# A minibinder on the helical flank of a DUF2730 protein

The surface covered by the binder was a long, mostly helical flank of a DUF2730 family protein from Desulfovibrio, with nonpolar side chains interspersed among polar and charged ones. The 91-residue minibinder met it mainly through two helices. All structures and binding outcomes here were predicted by computation, not measured.

Target: MTLWEIFWKYGWAFALALQLLGLWVNWSLSRQFVTHAFFAAYSKGMDERFKQIELRQAEADNVHTQIATTLAALPTAKDMHRLEVGLTSIEGSVKASQAEVRGLASGVSRIERVVDILTESHIGGK

Starting binder: SEEEKEFEDELNKVMLSMEKIYLKSIKKVLEEMDKHDWSEENKKIAAKILLKHMERLEKDLNTQYADLENEDLKEMKKELQEMIDEVKKRI

Predicted starting complex, target first:
């Protein structure tokens, strides 16, 4: 099943990236004192974004199944409307997932800026 | 910086993989339309729906990724253009 190979490739890479990010963040906290409250709130926000991405992917898979089932029968005018709604729903899910990824990217950039400021202040002050 | 460039490259790969899901959905509908004995009226309606979505995707690929040099993007644009040309013949 080549579809399962594609799923394994993307799913495995994503899981590995999350593990490496988590290890890197944990290591950074050991070197710098950052408030537990700030980091816990940010990590919770990231977890919610990942959950939303997963939910939208599952929704897209469900819509794919509904489209395939509808198209296998003799279509009616209602079926053509369902086709348009289904494709629009998939487009919407893709755009929403991209927005969540942009939110994650913005958050990473914000953390990087804070680390840069702290690193510059620490070196400059001593 | 090199780390920022690597991060941007991975972000673009993720964004393109999501665009690929949308392209696959459009392609699947086109393939299913060819497999089944639909009425000519329904084929025209479906072709118009597909063309609308194909043109939206083409616009996104050409605007959001205009400066990106990526082989997957080039292949997606080529396949999408071939599909657009094919669907226009059916309308």

Each mutant was made from the baseline, the best design up to that point, and compared with it. Replacements were always in the binder.

## The two contacting helices

Once E to K at position 32 and I to L at position 49 were in the sequence, predicted affinity was lower. Binder E32 had rested against target L71, and I49 against target L83 and E84. The mutant could not be placed reliably, leaving the effects of charge reversal and altered branching unresolved.

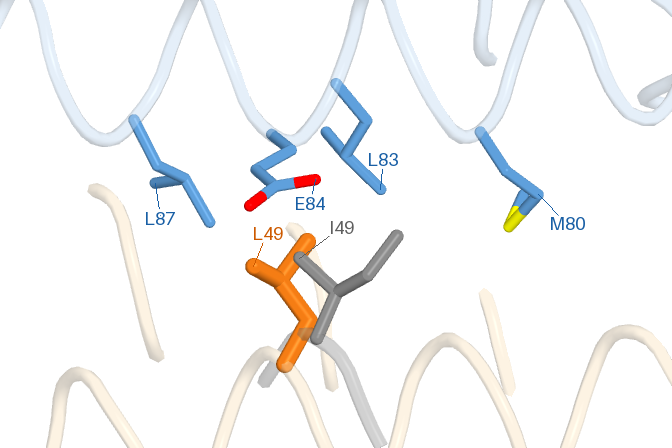
I to L at position 49 near target M80, L83, E84 and L87, with the old side chain gray, the new one orange and target residues blue. Each close-up shows one of several predicted models, with close polar atoms joined by dashes; only those that persist from model to model count as bonds in the text.

Predicted affinity following L to F at position 11, M to I at 18, I to R at 21 and K to L at 52 decreased sharply. Binder L11 had touched target A105, M18 had met target S97, Q98 and V101, and I21 had no steady partner. Leucine could not keep K52's salt bridge to target E84, but without a dependable structure the cause stayed open.

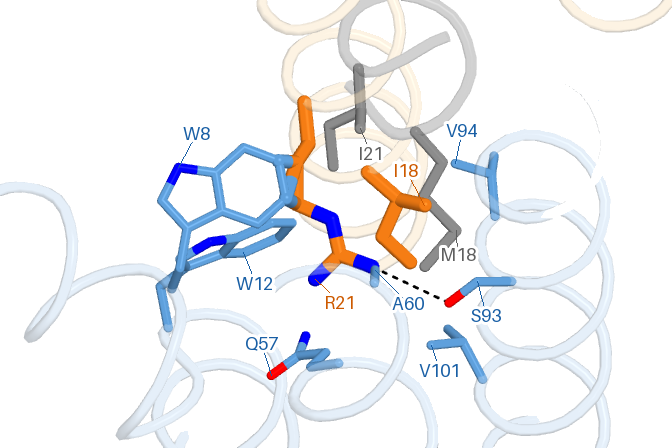
M to I at position 18 and I to R at 21, with target Q57, A60, S93, V94 and V101.

From what the model said, Y to H at position 22, A to P at 46 and K to F at 52 likely diminished binding. No trustworthy arrangement emerged. Binder Y22 had lain against target E91, while A46 grazed target M80 and L83. Proline may have disrupted helix 2, and phenylalanine also ruled out the salt bridge.

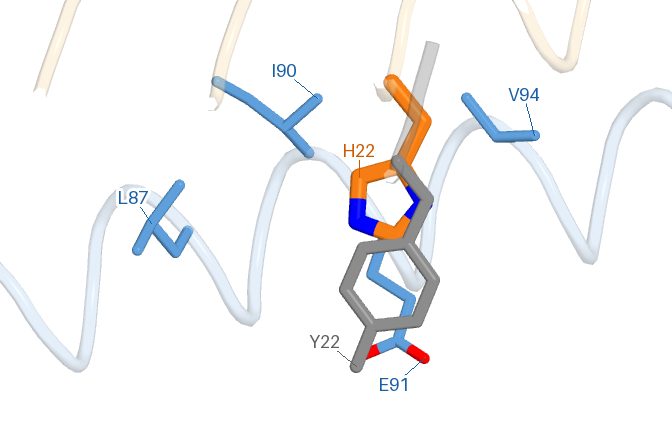
Y to H at position 22, with target L87, I90, E91 and V94.

## Around target V94 and Q98

When the binder underwent M to V at position 15 and Y to N at 22, its complex was predicted to form more readily, making this the baseline. Binder V15 kept the backbone hydrogen bond to target Q98 but left V101, while N22 reached target V94 as well as E91. Binder H53 gained a hydrogen bond to E91, so the smaller side chains may have let the helices resettle.

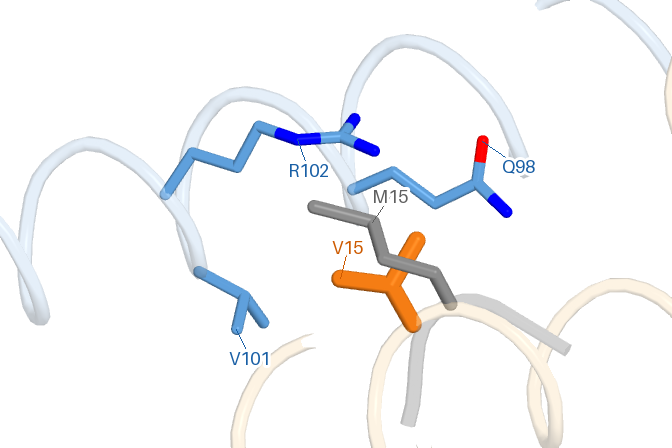
M to V at position 15, with target Q98, V101 and R102.

With E to W at position 19, N to Y at 22 and Q to E at 64 in place, predicted affinity was higher, and all were carried forward. Binder W19 traded a hydrogen bond to target Q98 for contact with V94 and K95, and the restored Y22 met target I90 and E91. Where glutamine had made only glancing contact, binder E64 hydrogen-bonded to target Q98 and formed a salt bridge with R102. Both nonpolar burial and charge pairing plausibly helped.

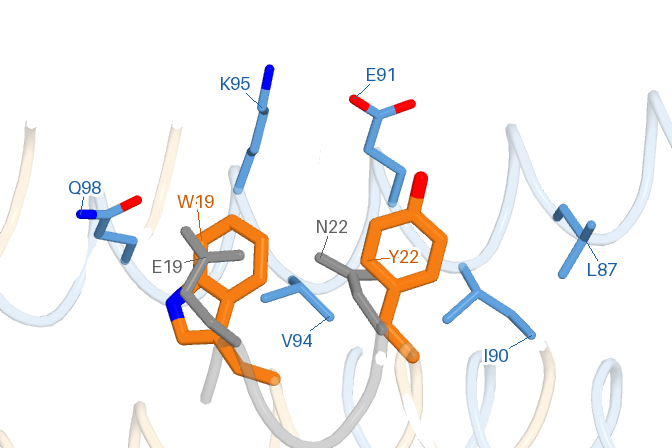
N to Y at position 22 and E to W at 19, with target I90, E91, V94, K95 and Q98.

## Helix 1 and the interface edges

Modelled affinity after F to L at position 7, D to L at 37 and Y to W at 65 decreased. Binder L7 kept target V108 but lost L104, and W65 lost tyrosine's hydrogen bond to target Q98. Either loss could have mattered; position 37 only brushed target L74 before and after.

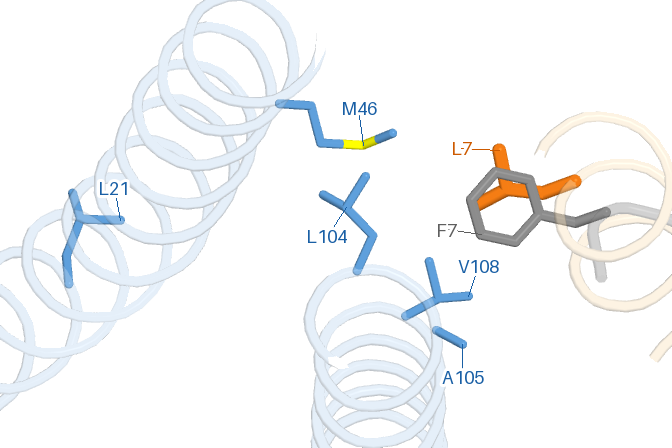
F to L at position 7, with target M46, L104, A105 and V108.

According to the model, K to L at position 28 likely had little effect on binding, and the baseline stood. Leucine added target I67 to lysine's contacts with H64 and A68, without evident benefit.

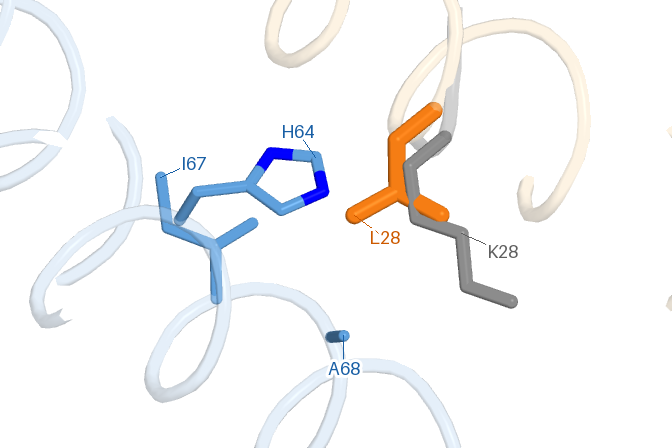
K to L at position 28, with target H64, I67 and A68.

If the binder carried S to R at position 1, the complex was expected to form less readily. Serine had skimmed target E112, whereas arginine found no lasting partner despite its complementary charge. The contacts did little to explain the decline.

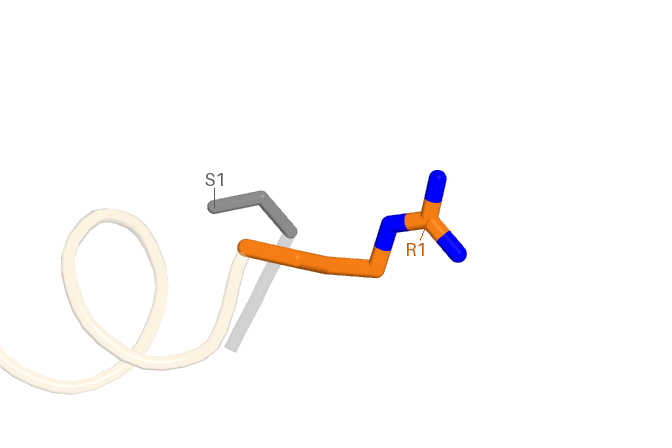
S to R at position 1, with the old binder laid onto the new pose and no target residue close enough to draw.

Once L to F at position 11 was introduced alone, predicted affinity was lower. The ring kept leucine's contacts with target F50, V101 and L104 and added A105. Its bulk may have fitted poorly, although the contacts did not show why.

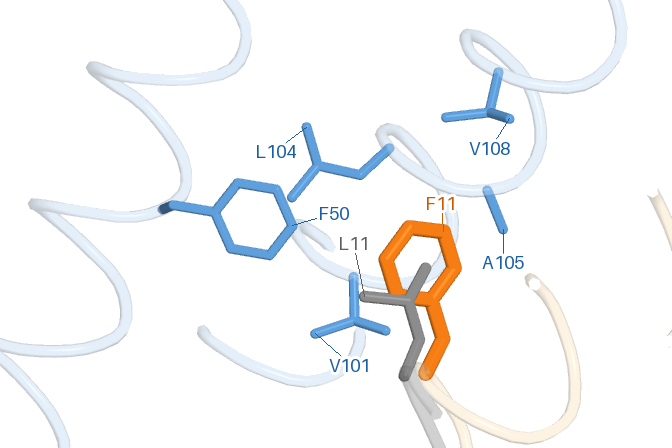
L to F at position 11, with target F50, V101, L104, A105 and V108.

Computed affinity following V to S at position 15, W to Q at 19, Y to S at 22 and N to S at 42 fell. Binder S15 scarcely reached target Q98 and V101, Q19 lost target K95, and S22 retained only faint contacts. Binder S42 gave up asparagine's hydrogen bond to the target's P75 backbone. Together, the smaller polar residues probably left the interface underfilled.

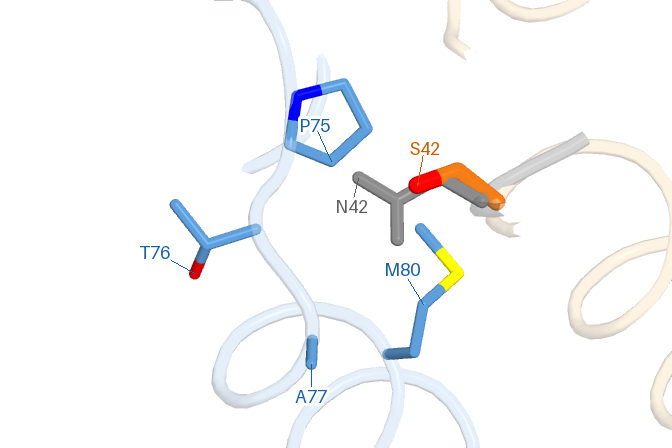
N to S at position 42, with target P75, T76, A77 and M80.

## From target H64 toward F39

The model indicated that S to T at position 25 likely enhanced binding, and this mutant became the baseline. Threonine preserved serine's hydrogen bond to target H64 while also nestling against I67, L87 and I90. Its extra methyl group apparently filled nonpolar space without sacrificing the hydroxyl. Binder S1 also gained a hydrogen bond to target E112.

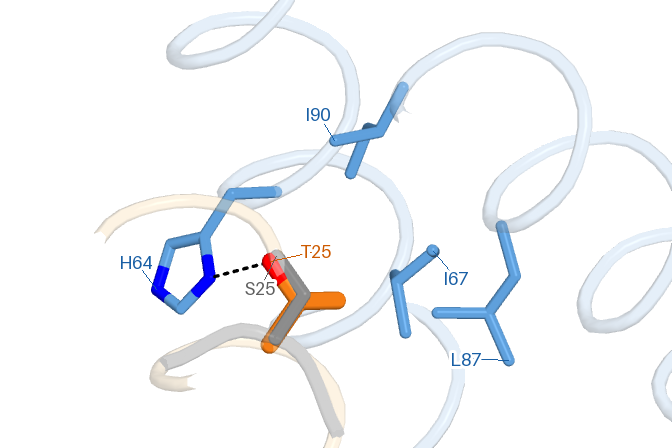
S to T at position 25, with target H64, I67, L87 and I90.

When the binder took on E to M at positions 4 and 8, V to L at 14 and E to F at 32, the complex was predicted to form more readily, and all were kept. Binder E4 had hydrogen-bonded to target S109 but sat near the like-charged E112; M4 instead met target F39, Y42 and V108. Binder M8 added target L104 to A105.

Where valine had grazed target I53, binder L14 spanned F50, I53, E54 and Q57. Binder F32 covered target A68 and A72 as well as L71. Broader nonpolar coverage and less repulsion were plausible explanations, though no replacement could be credited individually.

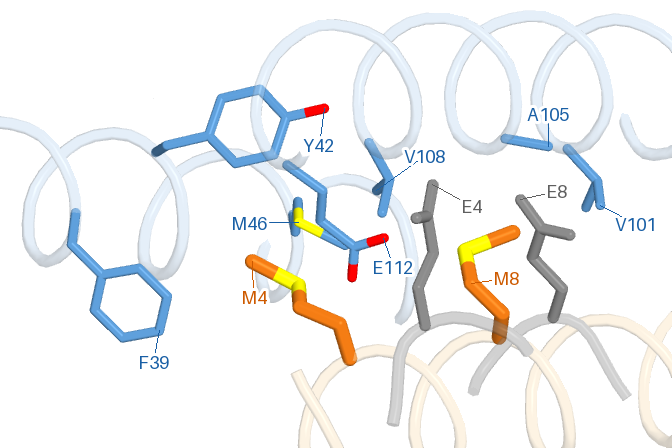
E to M at positions 4 and 8, with target F39, Y42, A105, V108 and E112 and the old binder laid onto the new pose.

## The central face of helix 1

Once L to D at position 11, W to F at 19, Y to V at 22 and V to I at 29 were present, predicted affinity was much lower. The mutant had no credible placement. Binder L11 had lain against target F50 and V101, where a carboxylate would probably be costly to bury. The other replacements reshaped side chains that had covered target V94, I90 and L71, respectively, so the cause remained uncertain.

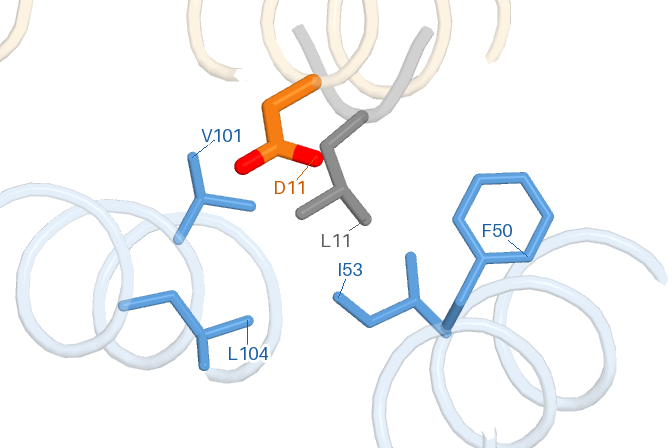
L to D at position 11, laid onto the earlier design's pose, with target F50, I53, V101 and L104.

Expected affinity following F to L at position 7, V to I at 15, K to N at 28 and E to L at 64 dropped steeply. Binder L7 lost target F50, and L64 lost the salt bridge to target R102. Binder I15 kept valine's partners and N28 gained a hydrogen bond to target H64, so the former losses, along with binder W19's lost hydrogen bond to target Q98, seemed likelier causes.

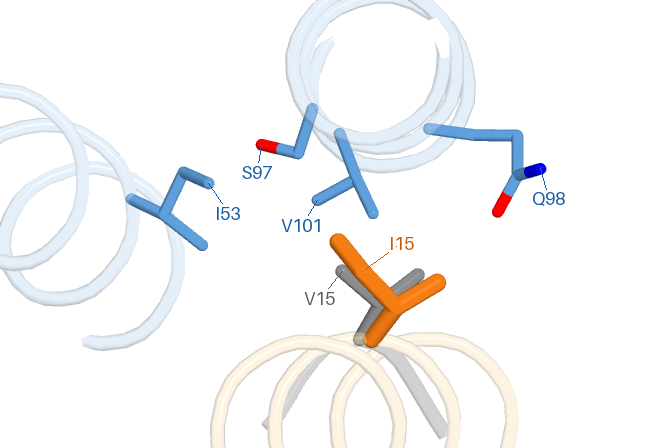
V to I at position 15, with target I53, S97, Q98 and V101.

From what the model said, M to N at position 18 likely weakened binding. Methionine had fitted among target R56, Q57, S93, V94 and S97. Asparagine hydrogen-bonded to Q57 and S97, which apparently did not repay the lost side-chain packing.

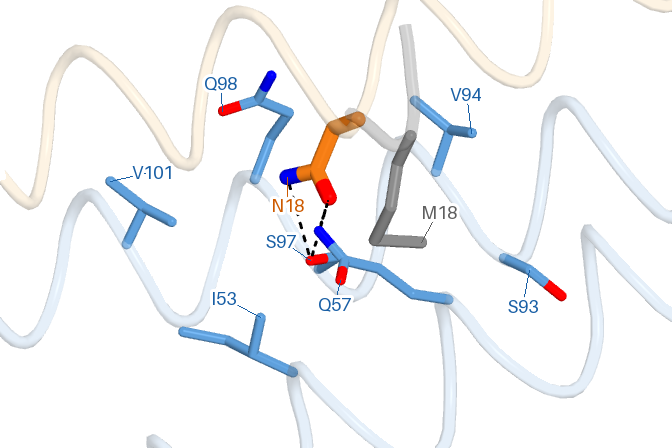
M to N at position 18, with target Q57, S93, V94 and S97.

If the binder received E to S at position 3, L to V at 14 and S to A at 17, the complex was predicted to form less readily. Position 3 had no steady partner either way. Binder V14 retreated to a light touch on target I53, and A17 lost serine's hydrogen bond to target Q57, both plausible costs.

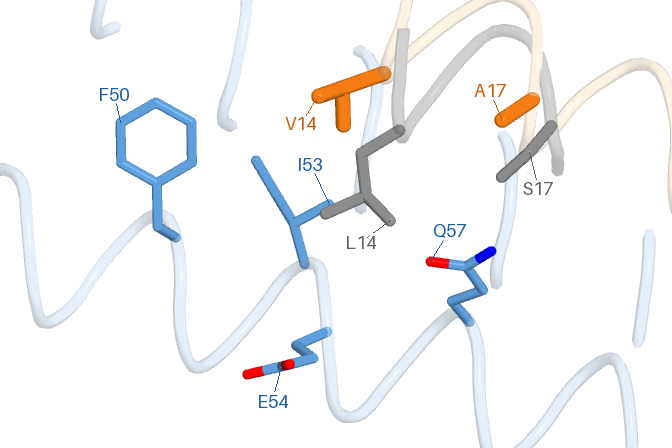
L to V at position 14 and S to A at 17, with target F50, I53, E54 and Q57.

## What the predictions favored

The best design was the mutant that introduced M4, M8, L14 and F32, with V15, W19, T25 and E64 inherited from earlier baselines. Its modelled interface was confident, and it was predicted to bind far better than the starting binder.

Best design: SEEMKEFMDELNKLVLSMWKIYLKTIKKVLEFMDKHDWSEENKKIAAKILLKHMERLEKDLNTEYADLENEDLKEMKKELQEMIDEVKKRI

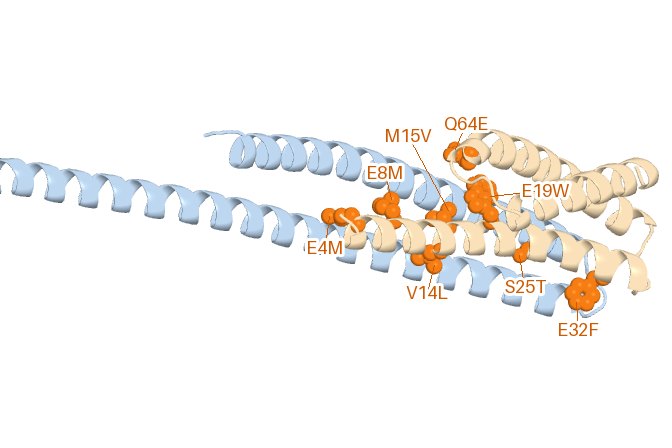
The whole complex, with the target pale blue, the binder pale orange and side chains that differed from the start as orange spheres.

The predictions favored a nonpolar stripe along binder helix 1: methionines at 4 and 8, phenylalanine at 7 and leucines at 11 and 14, covering the target patch around F39, M46, F50 and V101. Farther along, they favored a compact V15, a flexible M18, and aromatics at 19 and 32 over target V94 and L71. Many of these preferences rested on grouped replacements; single ones supported L11, M18 and T25.

Favored polar groups had specific partners. Binder T25 bonded to target H64, S17 to target Q57 and N42 to the target's P75 backbone, while binder K52, R56 and E64 paired with target E84, E91 and R102, respectively.

The predictions argued against phenylalanine at binder position 11, asparagine at 18 and arginine at 1. Less directly, they disfavored charge at 11, smaller side chains at 7 and 14, proline in helix 2 and removal of the salt bridges at 52 and 64.